# Shaping a minibinder against a peptidase M61 N-terminal domain

The target is a peptidase M61 N-terminal domain-containing protein from the Telluria group, possibly just one domain of it: MQVSYQVELDPVQLELRVQLHISGLTPRETTLLAPALAQGDYDFEQFCRAVGDVRAFDPATDKGIEMHRHGWSCYTVQQRSDKLGVSYLLSAQMQGAGGPARIAAAGCYLRLAPHAGPCRVLYAMPRGWAVRHPAGARALGKNYWEYANYEQLLATPVSFEEERHALLAHVAD

The starting design is a 65-residue minibinder: RRRRLTRGERRLVRRFLRQFIRRGYIDEDDYQSDDEMYDTADEYGVDPDAVIDFYAPFDPDYNDD

Structure prediction before any mutation:
Amino acid sequence: MQVSYQVELDPVQLELRVQLHISGLTPRETTLLAPALAQGDYDFEQFCRAVGDVRAFDPATDKGIEMHRHGWSCYTVQQRSDKLGVSYLLSAQMQGAGGPARIAAAGCYLRLAPHAGPCRVLYAMPRGWAVRHPAGARALGKNYWEYANYEQLLATPVSFEEERHALLAHVAD
Amino acid sequence: RRRRLTRGERRLVRRFLRQFIRRGYIDEDDYQSDDEMYDTADEYGVDPDAVIDFYAPFDPDYNDD
């Protein structure tokens, strides 16, 4: 089973655009859960207030698949393929008043239950932004990381940081 | 070092880049050659090899080139 996310920053709309691609599924029901650290309601509520436009699709054909939402935090999909795509938008908040502009990517990952294996994330952003990623995670390439499991992914403090903030402050002579 | 991309690899990189046309970040003419694809991907912080690895498992025609 392979679980891969693409997380794209849109700093104009203040949104994260997330695509989740899964392969190696048994063609049956798939369950996705809103992220939660230690199963606390706080993280579920933050995700659920920020998330929009959650859609399932066949990643090979882009054909839409019916998705059912259950309460705050659970989505189910009846897929006919060993592959599934899920896309969604998250409202983002700009941080760093008085310092560099920053947008957190933490807590933006729907969980594939009951997957316990590796996850991969590709981070994309427009010009003028960079990914701030801590040391110690496995880099597969530029802005492309592999995590041993979902818990490591969720615990890794990744953010997008505006590159020009320090230079812009000095340009205003 | 920039390696030559196969037809299948170029298709996967274009699939990634096409999402930015709809948002006005790039023009569809900005990724017609391998060099343009590398330059454009680099401006969005991604490497074509990472894009290929992300999309290849989900493209049934990837190895047809």
């Amino acid at each position: 089973m392979q679980v891969s996310y693409q997380v794209e920053l849109d700093p104009v709309q203040l949104e994260l655009r997330v695509q989740l691609h899964i392969s190696g599924l048994t063609p049956r029901e798939t369950t996705l859960l809103a992220p939660a650290l230690a199963q606390g309601d706080y993280d579920f509520e933050q995700f659920c207030r920020a998330v929009g436009d959650v859609r399932a699709f066949d990643p090979a054909t882009d054909k839409g698949i019916e998705m059912h939402r259950h309460g705050w935090s659970c989505y189910t999909v009846q897929q006919r393929s060993d592959k599934l795509g899920v896309s969604y938008l998250l409202s983002a908040q700009m941080q760093g008043a008085g310092g560099p502009a920053r947008i957190a990517a933490a807590g933006c990952y729907l969980r594939l239950a009951p997957h316990a294996g590796p996850c991969r994330v590709l981070y994309a952003m427009p010009r003028g932004w960079a990914v701030r990623h801590p040391a110690g995670a496995r880099a597969l390439g530029k802005n492309y990381w592999e995590y041993a499991n979902y818990e490591q992914l969720l615990a890794t403090p990744v953010s997008f940081e505006e590159e020009r903030h320090a230079l812009l402050a000095h340009v205003a002579d | 070092r920039r390696r030559r991309l196969t037809r299948g690899e170029r298709r996967l990189v274009r699939r990634f880049l096409r999402q930015f046309i709809r948002r006005g970040y790039i023009d569809e003419d900005d990724y017609q050659s391998d060099d343009e694809m590398y330059d454009t991907a680099d401006e969005y912080g991604v490497d074509p090899d990472a894009v290929i690895d992300f999309y290849a498992p989900f493209d049934p025609d990837y190895n047809d080139d």

The site spans target strands bearing Q6, E8, H21, R120, L122, A124 and Y144, and loops around P59, M125 and K142. The binder meets it with three helices and their loops. All structures and outcomes here come from prediction, with nothing measured in a lab.

Each new design is made from the best so far, called the working design, and compared with it. Replacements always refer to the binder.

## Helix 3 and its neighbours across the strands

What does P57S do? The binder's P57, in helix 3, only grazes target Q2 and K83.

The modelled interaction is about as strong as before, and the replacement is not kept. Serine brushes the same residues plus target S23, while binder E43 loses its salt bridge to target R127. So peripheral a position probably contributes little with either side chain.

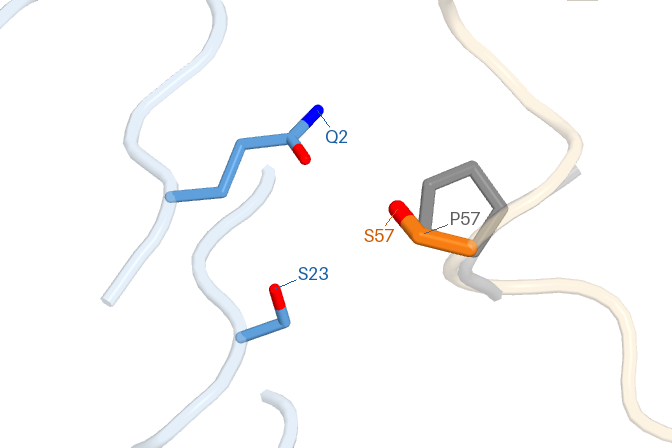
P57S beside target Q2 and S23, with the old side chain in gray, the new one in orange and target residues in blue. The close-ups each come from a single predicted structure, whose polar contacts are dashed; the discussion ignores those that don't recur across predictions.

How do D53E and F58L fare together? In helix 3, D53 forms a salt bridge with target R120 and both hydrogen-bonds to and rests against target Y144. F58 lies on target H21, I22, S23, P59 and K83.

This design comes out behind in the prediction. E53 still touches Y144 but makes neither polar link, and L58 loses I22 and S23. Glutamate may be too long to place its charge well, and leucine too short to cover the patch. Either could explain the decline.

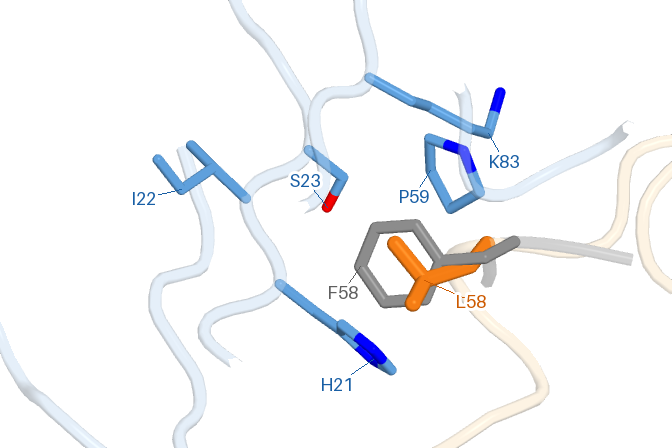
F58L with target H21, I22, S23, P59 and K83.

What happens with F16H and D42T? F16, in helix 1, sits against target Q6 and A124, and D42, in helix 2, pairs with target K142.

The prediction hardly moves, so the starting design stays. H16 only skims Q6, L122 and A124, and T42 has no lasting contact. Binder F20 shifts from target E8 to A124, Y44 shifts from target P126 to R127, and Y25 lets go of target D10. Binder D47 gains a hydrogen bond to the K142 backbone. Gains and losses may roughly cancel.

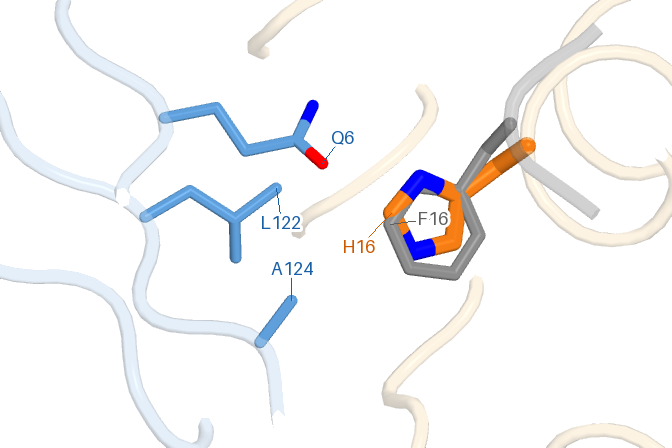
F16H with target Q6, L122 and A124.

What is the effect of D53I with F54L? D53 holds target R120 and Y144, while its neighbour F54 spreads over target S4, Y5, Q6, H21 and L122.

The design is far less likely to bind, by the model, which finds no reliable placement for it. Isoleucine cannot make aspartate's polar links, and leucine lacks the broad face of a ring. Both losses are plausible causes, and this pair cannot separate them.

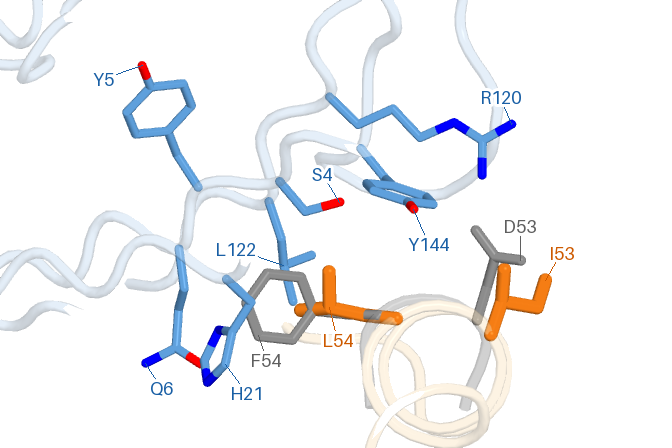
F54L and D53I with target S4, Y5, Q6, H21, R120, L122 and Y144.

## Around the target's A124–R127 stretch and K142 loop

How does the binder respond to F16D and E43L? F16 touches target Q6 and A124. E43, in helix 2, lies along target R127 and forms a salt bridge with it.

The modelled interaction gets much weaker, and the arrangement of the complex becomes uncertain. Aspartate would put a negative charge near target E8 in place of a nonpolar ring, and leucine cannot pair with R127. Either or both may be responsible.

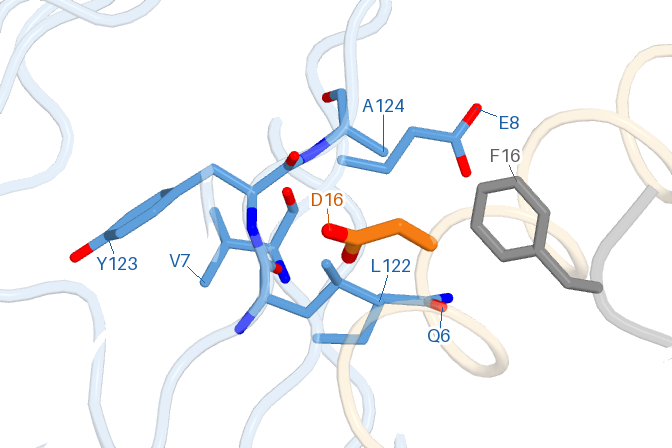
F16D, laid onto the earlier design's pose, with target Q6, V7, E8, L122, Y123 and A124.

What follows from Y44R and Y55R? Y44, in helix 2, rests on target M125 and P126 and makes a backbone-to-backbone hydrogen bond with M125. Y55, in helix 3, hydrogen-bonds to target Q6 and leans on H21.

The pair is expected to hurt badly, and no dependable pose emerges. Two aromatic surfaces give way to flexible, positive side chains, one of them near target R127. Lost packing and charge repulsion are reasonable guesses, though neither replacement is tried alone.

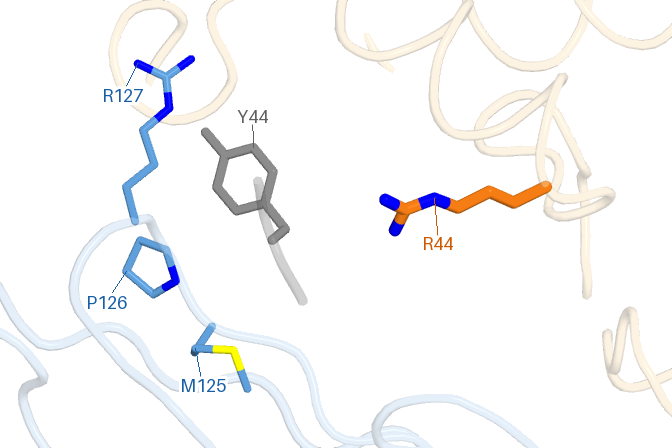
Y44R, laid onto the earlier design's pose, with target M125, P126 and R127.

What does V46A change? V46, in the loop between helices 2 and 3, nestles against target L122 and A124.

This design comes out ahead in the prediction and becomes the working design. Alanine only brushes target L122 and K142, but binder D47 gains a hydrogen bond to the K142 backbone. The smaller side chain may let the loop settle differently, although the contacts alone do not establish why that helps.

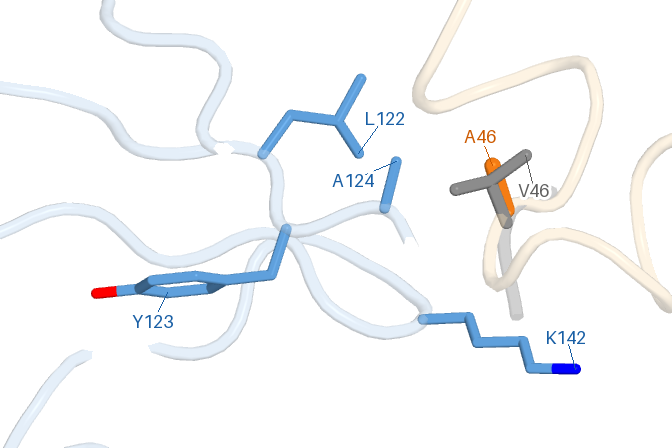
V46A with target L122, Y123, A124 and K142.

What about G45W, one position earlier in the loop? G45 hydrogen-bonds through its backbone to target N143.

The design falls far behind in the prediction, with no trustworthy pose. Glycine fits tight spaces and adopts backbone angles that other residues resist. Tryptophan probably crowds the target or distorts this turn.

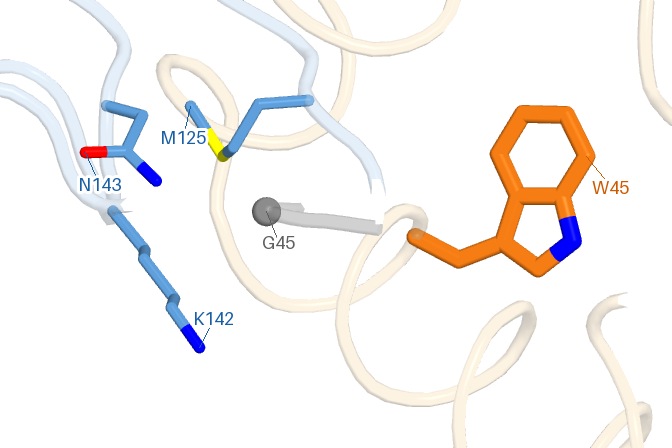
G45W, laid onto the earlier design's pose, with target M125, K142 and N143.

How does A50R turn out? A50, in helix 3, tucks its methyl group against target Y144.

The modelled interaction gets much weaker, although a pose remains. Arginine touches target G141 and Y144, and binder Q19 and R23 pick up contacts around target E8. However, the hydrogen bond from binder D47 to the K142 backbone disappears, as do binder E43's backbone bond with R127 and binder F20's contact with E8. The long, charged side chain seems to unseat the binder from a close fit.

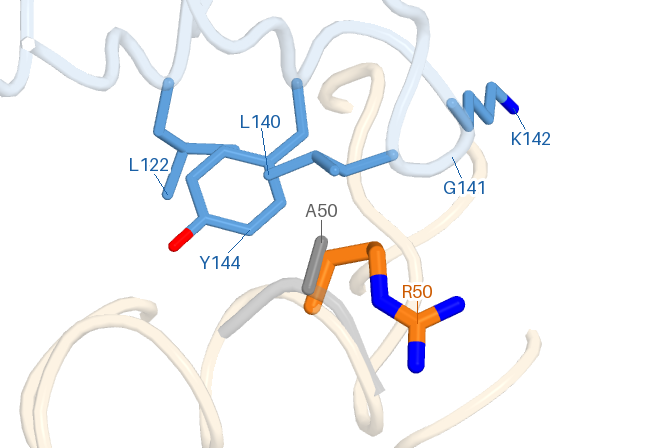
A50R with target L122, L140, G141, K142 and Y144.

What does G45T do? The glycine replaced is again the one whose backbone bonds to target N143.

By the model, this design is much less likely to bind, and it cannot be placed with confidence. Threonine is far smaller than tryptophan yet has the same effect, which suggests that the turn needs glycine's backbone freedom or has almost no room for a side chain.

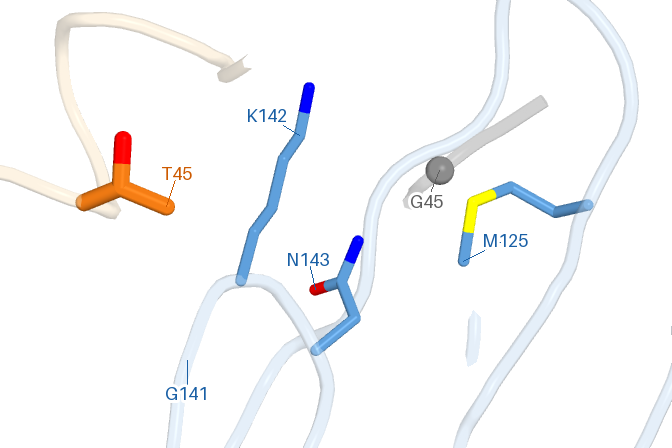
G45T, laid onto the earlier design's pose, with target M125, G141, K142 and N143.

## Across the strand face and along its rim

What is the result of F54D alone? F54 covers target S4, Y5, Q6, H21 and L122.

The replacement is expected to hurt severely, and the model settles on no convincing complex. This time the effect belongs to position 54. Aspartate gives up the ring's wide contact and probably puts a charge where it would be poorly hydrated.

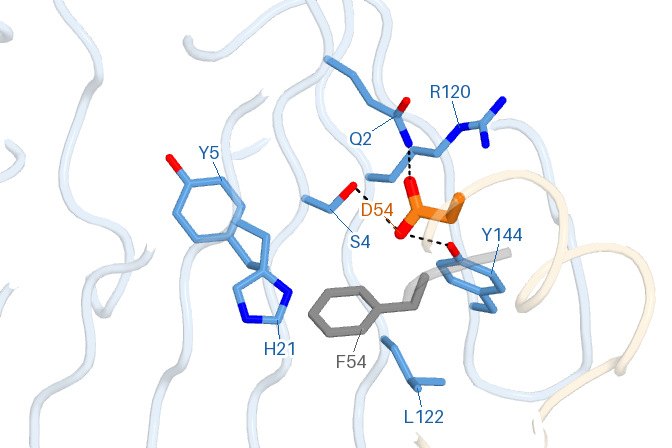
F54D with target Q2, S4, Y5, H21, R120, L122 and Y144.

How does F16H fare by itself, in the working design with A46? F16 still lies against target Q6 and A124.

The design comes out behind in the prediction. Histidine makes only glancing contact with those two residues, and binder Y44 loses its backbone bond to target M125. New contacts, including a salt bridge from binder R23 to target D10, evidently do not compensate. The smaller, more polar ring probably fits less well. Since F16H with D42T was neutral in the starting design, its cost appears to depend on the surrounding sequence.

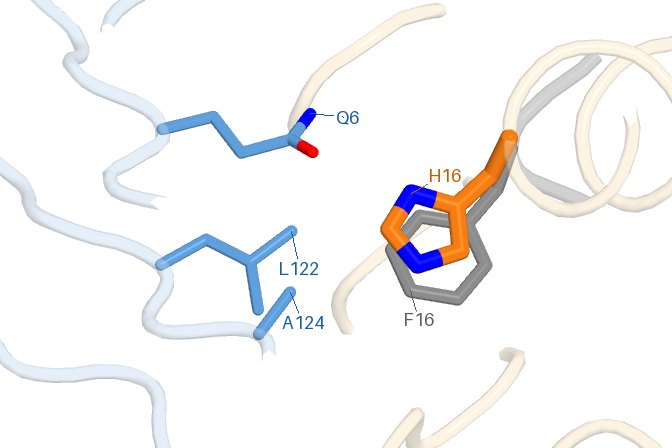
F16H with target Q6, L122 and A124.

What does D47E bring? D47, in the loop before helix 3, hydrogen-bonds to the backbone of target K142.

The modelled interaction is essentially unchanged, and D47 stays. Glutamate keeps that bond and also rests against K142, while binder Y55 loses its hydrogen bond to target Q6. Either acid seems able to serve here.

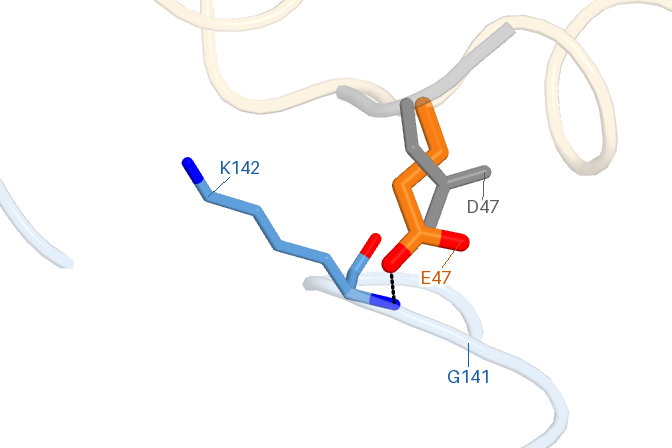
D47E with target G141 and K142.

What happens when F58M is combined with Y62F? F58 covers target H21, I22, S23, P59 and K83. The binder's Y62, in the loop after helix 3, has no persistent contact with the target.

This design is more likely to bind, by the model, and both replacements join the working design. M58 keeps all five partners, F62 stays clear of the target, and binder F54 gains a backbone hydrogen bond to target H21. Long, flexible methionine may follow this surface better than branched leucine did, but an indirect effect of F62 cannot be excluded.

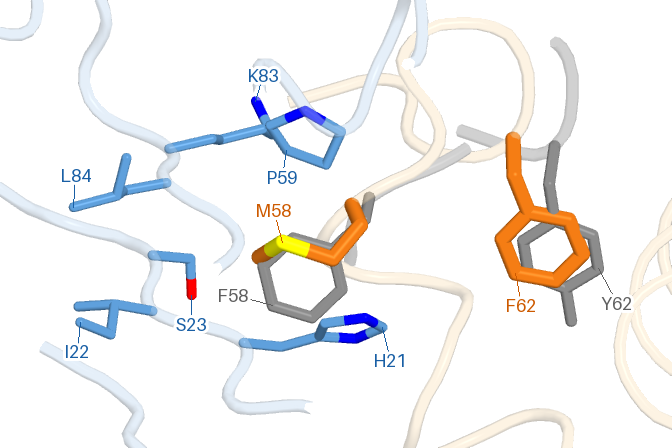
F58M and Y62F with target H21, I22, S23, P59, K83 and L84.

How do Y25L and A46V perform together? Y25, in the loop after helix 1, hydrogen-bonds to target D10, and A46 has no regular contact at this point.

The modelled interaction gets stronger, and both replacements are carried forward. L25 makes no lasting contact, but binder R23 now forms a salt bridge with D10. The restored valine again meets target L122 and A124, while binder F16 loses A124 and Y44 loses target P126. The new charge pair or the regained packing could account for the gain. Valine's return does not show that it beats alanine, which was favored when that replacement was made alone.

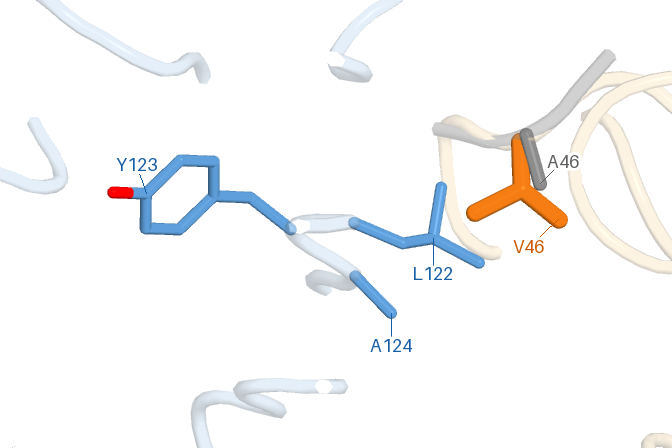
A46V with target L122, Y123 and A124.

What comes of F16E with F54R? F16 now rests only on target Q6. F54 lies over target S4, Y5, Q6, Q19 and H21, and its backbone bonds to H21.

The design ends up far behind in the prediction, without a credible pose. Both nonpolar rings become charged chains, with glutamate near target E8 and arginine potentially near target R120. This fits the earlier results at both positions, though the damage cannot be divided between them.

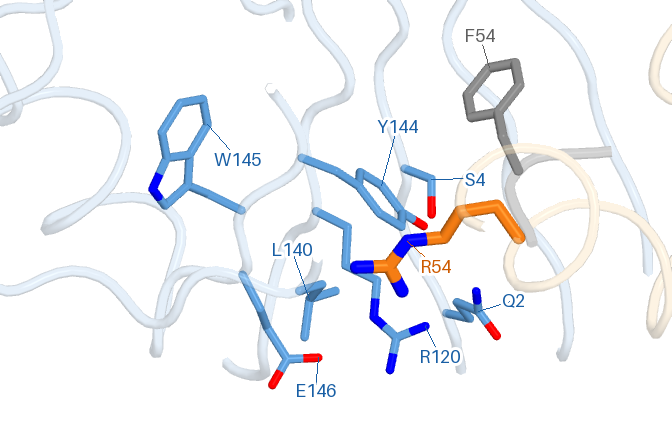
F54R, laid onto the earlier design's pose, with target Q2, S4, R120, L140, Y144, W145 and E146.

## What the target asks of a binder

The best design overall carries Y25L, F58M and Y62F, with valine back at position 46. It comes out far ahead of the start in the prediction, and its interface is modelled with confidence: RRRRLTRGERRLVRRFLRQFIRRGLIDEDDYQSDDEMYDTADEYGVDPDAVIDFYAPMDPDFNDD

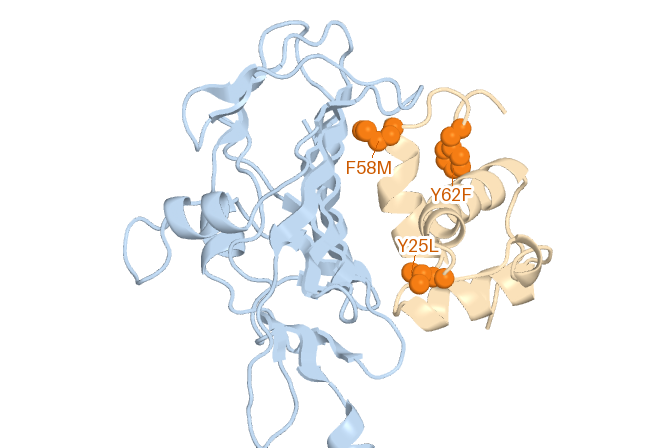
The whole final complex, with the target in pale blue, the binder in pale orange and the side chains that differ from the start as orange spheres.

The predictions favor nonpolar cover over the target's strands: binder F54 across S4, Y5, Q6 and H21, binder F16 against Q6, and methionine or phenylalanine at 58 reaching I22 and S23. Beside the target's K142–Y144 stretch they favor compact binder residues, with glycine at 45, alanine at 50, and valine or alanine at 46.

Polar links surround this core. The best design pairs binder D53 with target R120 and Y144, binder R23 with target E8 and D10, and binder R15 with target D62. Binder E43 and Y44 bond to the target backbone at R127 and M125. None of these positions is tested alone, so their individual worth is uncertain.

The binder appears to tolerate serine at 57 and glutamate at 47. The predictions argue most clearly against adding a side chain at 45, a long charged residue at 50, or a charge at 54. Designs that put an acid at 16, change D53, or swap Y44 and Y55 for arginine also fall behind, though always with two replacements made at once.